The target is a helix-turn-helix transcriptional regulator from Terriglobia, possibly a single domain of the protein.

Target sequence: MTVPIQRDIYPNLKLRIYTSGLRQNRMAKMLGIDEAHLSKIINGFREPSEDLRARIAELLHCDSAWLFHKVFVTEESPVMDSELRPPSK

Starting nanobody, numbered sequentially along the chain: QVQLVESGGGLVQPGGSLRLSCAASGFTISDGVMAWFRQAPGKEREGVSWLYAVLRLKTYVDSVKDRFTISRHNANNTVYLQMNMLKPEDTAIYYCAAGSLSDVPSFRSIKYYWGQGTQVTVSS

The predicted pose of the binder on its target:
């Protein structure tokens, strides 16, 4: 049983990591931090230091302000989203 | 070639509702970021809502949170914006935007393909 995401996170960071193909364990090793620390940053449970933000941005070849734009997000729900189907006729 | 066609705009009284549609061709909506932007007269174009399809996440600018709902229907390659409790300040041209993940090499911003827009006017 999982609770839908409804919190402030960094969706651009998640998006860039998704498109990069980098595994989190490899990324954490390259940053010199443990995987749990990186996972908490990615999912919005821990704030990265300014130094760590810069190192993540350099690793991902991205603008730091774009990556760490914090936004309230919600999960897409199949039930809620299916109620907005196109008019059948 | 990417084409985005918005529909569903119109004139509505304050407190009313409208549903905008964005039919996409040449772009698969489940592979990217779909968004709604709006531009009011004399103002800069601003983001309204984003659907991060590959992440299954969505977000809204604070001014429309709890009133607007972004959604999609993958089989028809269409994105929707349900707009409830409309206010005069929501009056704008509404644009559908599509951001391809394969077209974002610089990662300073998502690069969007744009529709032509649909007018929404909220007036008594």
């Amino acid at each position: 049983m999982t609770v839908p995401i409804q919190r402030d996170i960094y969706p651009n960071l998640k998006l860039r990591i998704y498109t990069s193909g980098l595994r989190q364990n490899r990324m954490a090793k390259m940053l010199g931090i443990d995987e749990a620390h990186l996972s908490k940053i990615i999912n919005g449970f821990r704030e990265p230091s300014e130094d760590l933000r810069a190192r993540i941005a350099e690793l991902l070849h991205c603008d730091s302000a774009w990556l760490f734009h914090k936004v309230f997000v919600t999960e897409e729900s199949p039930v809620m989203d299916s109620e907005l189907r196109p008019p059948s006729k | 070639q990417v084409q985005l066609v918005e529909s569903g705009g119109g004139l509505v009284q304050p407190g009313g509702s409208l549903r905008l549609s964005c039919a996409a061709s040449g772009f698969t909506i489940s592979d990217g970021v779909m968004a709604w932007f709006r531009q009011a007269p004399g103002k800069e174009r601003e983001g309204v809502s984003w659907l991060y399809a590959v992440l299954r996440l969505k977000t809204y600018v604070d001014s429309v949170k709890d009133r607007f709902t972004i959604s999609r229907h993958n089989a028809n390659n269409t994105v929707y914006l349900q707009m409830n409790m409309l206010k005069p300040e929501d009056t704008a041209i509404y644009y559908c935007a599509a951001g391809s993940l394969s077209d974002v090499p610089s990662f300073r911003s998502i690069k969007y393909y744009w529709g032509q827009g649909t007018q929404v006017t909220v007036s008594s």

All structures described here, and all gains, losses and ties in binding, are computational estimates rather than measurements.

Trial 1 introduces F107P+S109G into CDR3, and the variant is predicted to outperform the starting nanobody. Binder F107 lies against target R16 and C62, whereas the proline forms a backbone hydrogen bond with target D63. Position 109 only grazes target W66 before and after. A rigid proline near a flexible glycine may reshape the loop favorably, although their contributions cannot be separated. This variant becomes the best design so far.

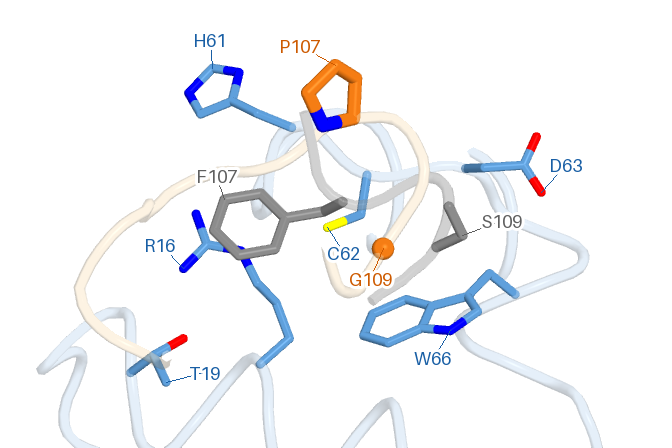
F107P+S109G near target R16, C62, D63 and W66, with old side chains in gray, new ones in orange and target residues in blue. These views use one predicted model apiece and draw its polar contacts as dashes; only those that persist from model to model count as bonds in the text.

In trial 2, the CDR3 mutation P105L gives a weaker predicted binder and is discarded. The proline rests against target R16, while the leucine meets T19 instead. The longer side chain may fit poorly beside R16.

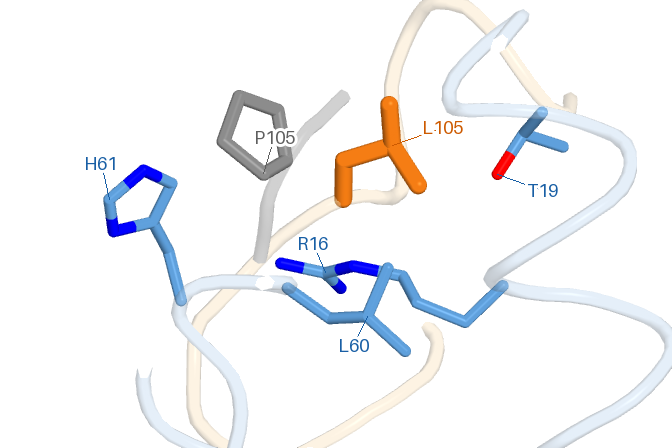
P105L beside target R16, T19 and H61.

Trial 3 combines V33I+L55I+P107L+G109A, which weakens predicted binding. In CDR1, I33 loses most of the valine's contact with target L15. In CDR2, I55 retains target K14 and L15 and adds Y18. L107 exchanges the bond to target D63 for contacts with R16, C62 and W66, and A109 remains peripheral. Binder Y52 also loses target L15 and its hydrogen bond to N12, which may outweigh the added contacts. The set is dropped.

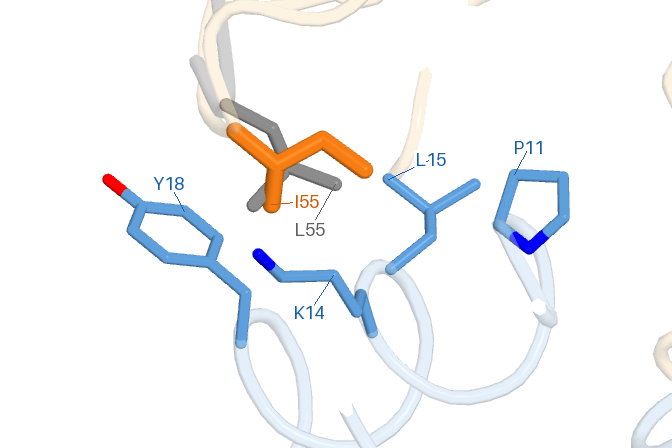
L55I among target P11, K14, L15 and Y18.

With K58R+P105G+P107F+I110M in trial 4, the modelled hold on the target is about unchanged. In CDR2, R58 keeps the backbone bond to target T74, hydrogen-bonds to the E75 backbone and touches E76. CDR3 meanwhile gives up contacts: G105 only skims target R16, F107 finds no lasting partner, and M110 keeps target W66 but loses L15. Gains and losses may cancel, and the set is not adopted.

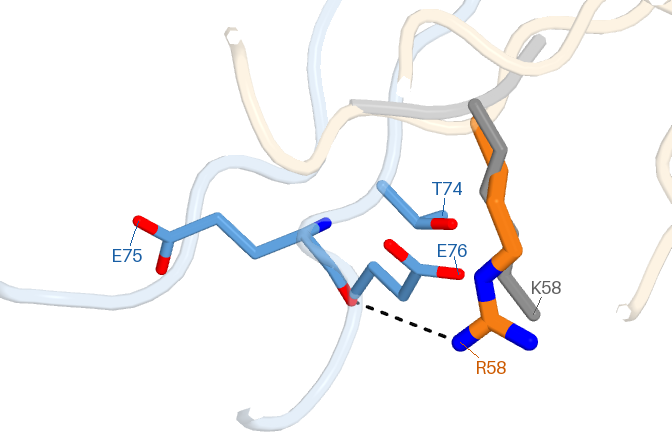
K58R alongside target T74, E75 and E76.

Carrying P105G alone in trial 5, the complex is computed to be about as stable as the best design so far. Glycine gives up the proline's close contact with target R16, and binder V104 replaces L101 against target L15. The bond from binder P107 to target D63 also disappears, so it seems dispensable. Proline stays for now.

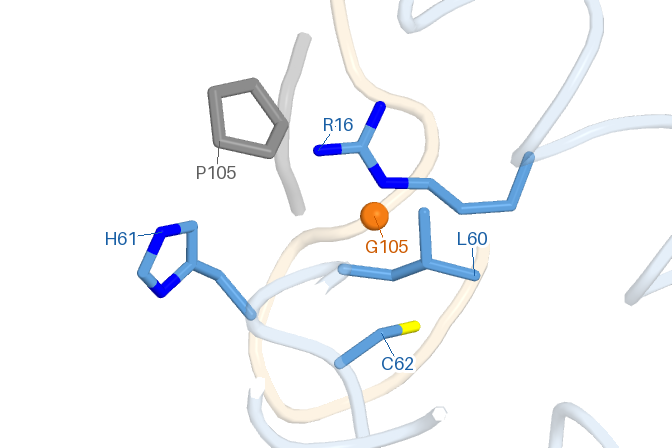
P105G near target R16, H61 and C62.

Trial 6 makes V33F+Y52W+L57V+G109F, and the best design so far remains much the better predicted binder. The variant cannot be placed reliably on the target. It enlarges binder V33 and Y52, which both touch target L15, removes the tyrosine hydroxyl, and shortens L57, which meets target I5 and K14. Crowding around L15 is plausible, but no single mutation can be blamed.

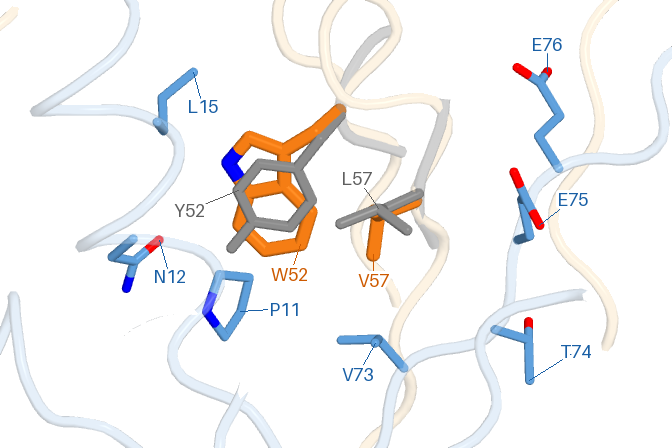
L57V and Y52W laid onto the earlier design's pose, near target P11, N12, L15 and V73.

The trial 7 variant, P105R+P107A, is expected to bind more weakly and is set aside. R105 leaves target R16 and hydrogen-bonds to the T19 backbone, while A107 loses the bond to target D63. Binder I110 also parts from target L15. Like leucine, arginine at 105 shifts toward T19, again suggesting a poor fit for long side chains.

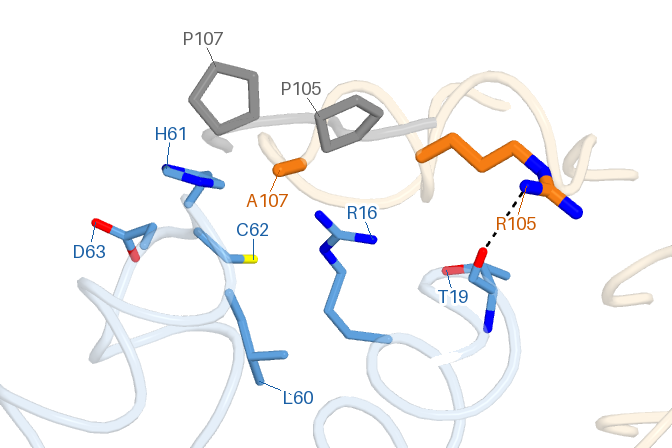
P105R+P107A near target R16, T19, C62 and D63.

In trial 8, I110W in CDR3 lowers predicted affinity and is not kept. Tryptophan touches the same target residues as isoleucine, L15 and W66. However, binder Y52 loses target L15 and its hydrogen bond to N12, and binder L57 loses target K14. The bulky ring seems to disturb CDR2 without gaining a new partner.

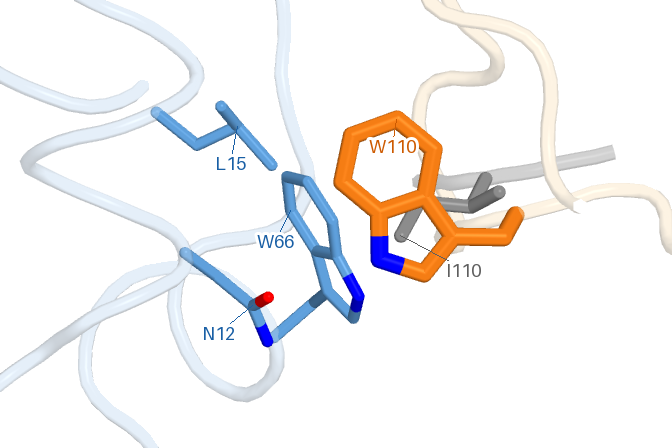
I110W with target N12, L15 and W66.

With Y52F in trial 9, the predicted grip on the target loosens. Phenylalanine preserves this CDR2 position's contacts with target P11 and L15 but lacks the hydroxyl needed to hydrogen-bond to N12. Binder T59 also loses its bond to the target F72 backbone, but that happens without penalty in trial 5. The N12 bond is therefore the likelier cause, and tyrosine stays.

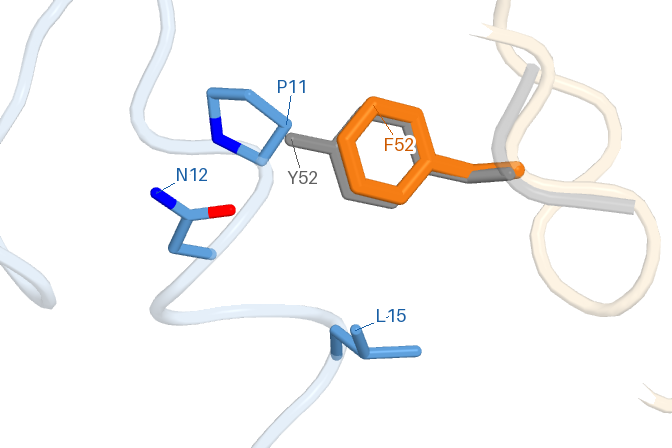
Y52F against target P11, N12 and L15.

Carrying L57R+L101Y+V104T+P105G, the trial 10 complex appears far less stable in the prediction, with no dependable binding mode. R57 puts a positive charge where leucine touches target K14. In CDR3, Y101 adds bulk at a position facing target L15 and T19, and T104 adds polarity beside T19. P105G is tolerated alone, so suspicion falls on the other mutations or the combination. None is retained.

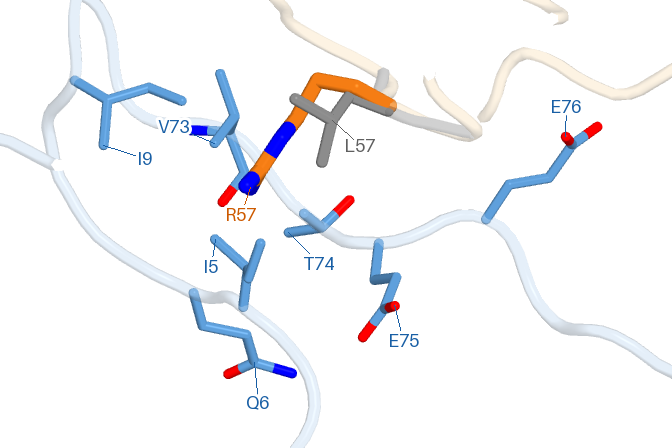
L57R laid onto the earlier design's pose, near target I5, V73 and E75.

Trial 11 tests Y52W+R56F+K58D+V104Y, which is predicted to fall far behind the best design so far and yields no trustworthy complex. Binder R56 and K58 normally form backbone bonds with target E76 and T74. The mutations remove positive charge from this pairing and add an aspartate near acidic target E75 and E76, so repulsion may contribute. Larger rings at binder 52 and 104 may add to the problem.

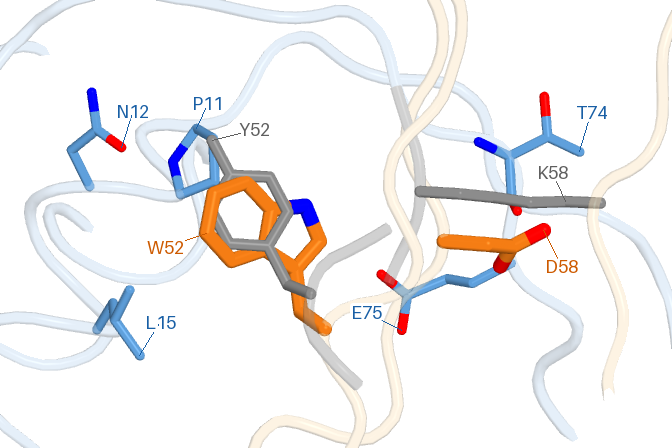
Y52W and K58D with target P11, N12, L15, T74 and E75.

In trial 12, L55Y+L57F+T59D+S106A gives a much weaker predicted binder whose position is unresolved, and it is discarded. Aromatic rings replace the CDR2 leucines that lie against target K14, and a charge replaces the threonine facing hydrophobic target V71 and V73. Either change could disrupt a snug nonpolar fit. Binder S106 has only fleeting contact with target C62 and seems less likely to matter.

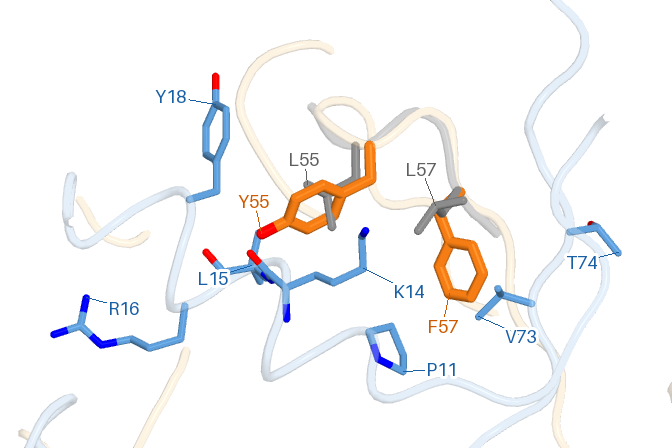
L57F and L55Y laid onto the earlier design's pose, near target K14, L15, Y18 and V73.

Trial 13 applies L57R+K58R+G99A+P105G, which sharply weakens predicted binding and is not adopted. R57 forms a salt bridge with target E75 but sits close to the like charge of K14. R58 keeps the bond to target T74, position 99 stays off the interface, and G105 eases away from target R16. Binder L101 and I110 both lose target L15, though V104 gains it. Since K58R and P105G occur in a neutral variant, L57R is the leading suspect, although G99A could alter the CDR3 conformation.

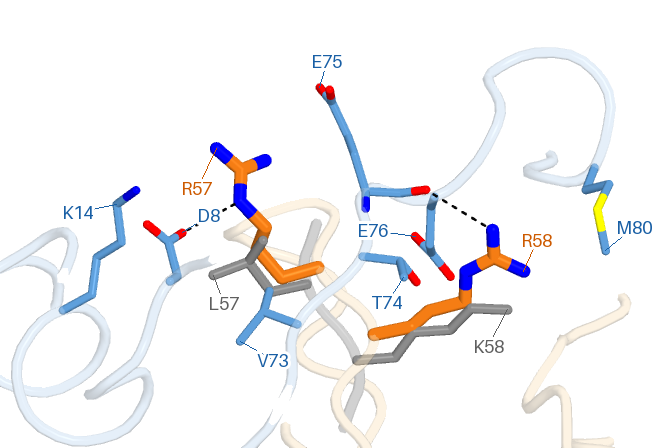
L57R and K58R near target K14, V73, T74, E75 and E76.

With K58L+L101N+P105G+I110M in trial 14, the computed hold on the target tightens. L58 keeps the backbone bond to target T74 and adds side-chain contact with E76. N101 and M110 both release target L15 while retaining T19 and W66, respectively. G105 makes only light contacts, and binder V104 now nestles against target L15, R16 and W66. This repacking of CDR3 may explain the gain, but P105G alone is neutral and the other mutations are not isolated. All are carried forward as the best design so far.

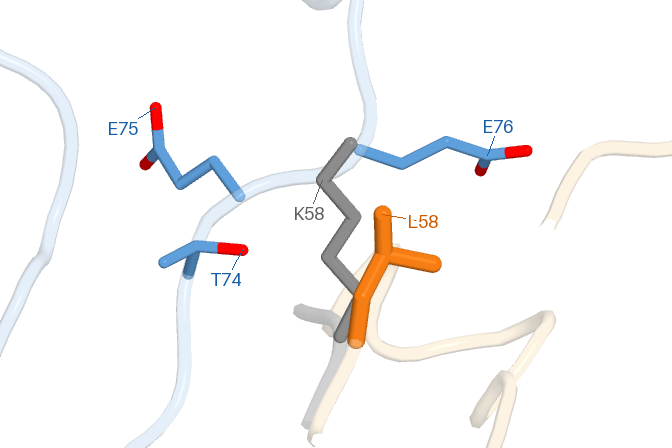
K58L alongside target T74, E75 and E76.

Carrying L57D+T59L+P107Y+G109N, the trial 15 complex is predicted to be far less stable and has no credible docked arrangement. Binder L57 now lies against target K14 and E75, so aspartate removes a nonpolar contact and brings a negative charge near E75. L59 adds bulk against target V71 and V73, and the CDR3 mutations enlarge residues that only brush target D63. The cause cannot be singled out, and the set is dropped.

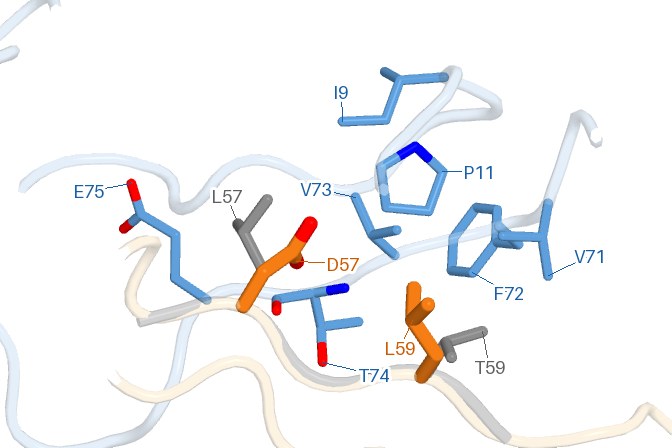
L57D and T59L laid onto the earlier design's pose, near target V71, V73 and E75.

Trial 16 makes Y52S+L55Q+L58D+G109F, which is expected to leave the best design so far well ahead. The variant's placement is again uncertain. S52 and Q55 strip hydrophobic surface from the binder where it covers target P11, K14, L15 and Y18, while D58 brings a negative charge near target E76. F109 adds a ring at the interface edge. The CDR2 changes plausibly account for much of the loss.

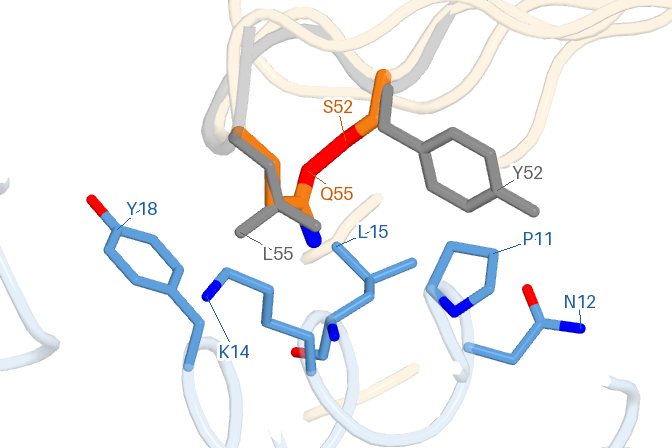
L55Q and Y52S laid onto the earlier design's pose, near target P11, N12, K14, L15 and Y18.

In trial 17, T59A gives a stronger predicted binder. Alanine keeps the contact with target V71 and gives up V73. The adjacent framework residue, binder Y60, gains a backbone hydrogen bond to target F72, and binder Y52 settles against target N12. The smaller side chain may let the backbones approach more closely, despite bringing binder D62 near the like charge of target D8. This becomes the best design so far.

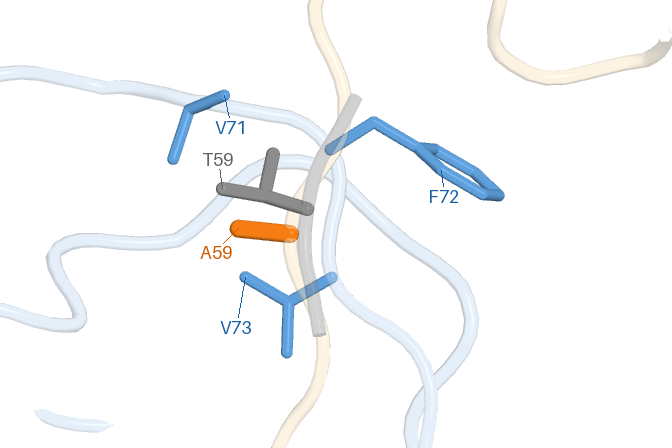
T59A facing target V71, F72 and V73.

Trial 18 combines L51V+A59L+V104T+R108G, which greatly weakens predicted binding and is not kept. V51 loses a marginal contact with target E76, and G108 stays peripheral. L59 reaches target P11 as well as V71, while T104 gains a hydrogen bond to target T19 but leaves R16. Binder L57 loses target K14 and E75, and Y52 fits less closely against target N12. Bulk at 59 may push CDR2 out of place, although the other mutations could share responsibility.

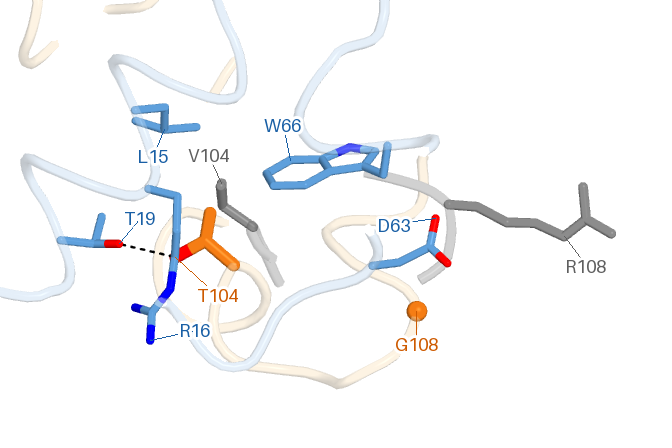
V104T and R108G near target L15, R16, T19, D63 and W66, with the old binder laid onto the new pose.

The best design overall comes from trial 17 and carries K58L+T59A+L101N+P105G+F107P+S109G+I110M. Its interface is modelled with confidence, and it is predicted to bind far better than the starting nanobody.

Final sequence: QVQLVESGGGLVQPGGSLRLSCAASGFTISDGVMAWFRQAPGKEREGVSWLYAVLRLLAYVDSVKDRFTISRHNANNTVYLQMNMLKPEDTAIYYCAAGSNSDVGSPRGMKYYWGQGTQVTVSS

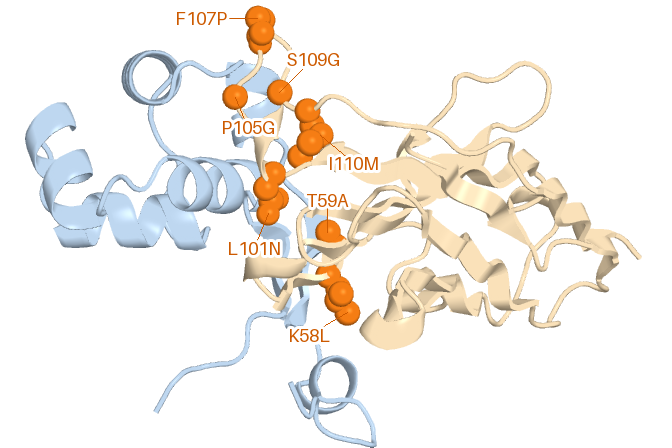
The final complex, with the target in pale blue, the binder in pale orange and side chains that differ from the start as orange spheres.

The predictions favor a binder that pairs its backbone with the target's F72–E76 stretch while covering the neighboring helical surface. Binder R56, L58 and Y60 supply the backbone bonds to target E76, T74 and F72, aided by a small alanine at 59 and a salt bridge from framework R72 to target E76. Position 52 is best served by tyrosine, with its ring against target P11 and L15 and its hydroxyl available to N12. Leucines at binder 55 and 57 suit the surface around target K14, although their replacements occur only in combinations. In CDR3, the preferred arrangement has valine at 104 against target L15, R16 and W66, glycine or proline at 105, and isoleucine or methionine at 110 against W66.

The clearest changes to avoid are removal of the Y52 hydroxyl, leucine at 105 and tryptophan at 110. Combined mutations also argue, less directly, against charge at binder 57, aspartate at 58, and bulk or charge at 59. Added contacts tend not to pay off when they unsettle CDR2.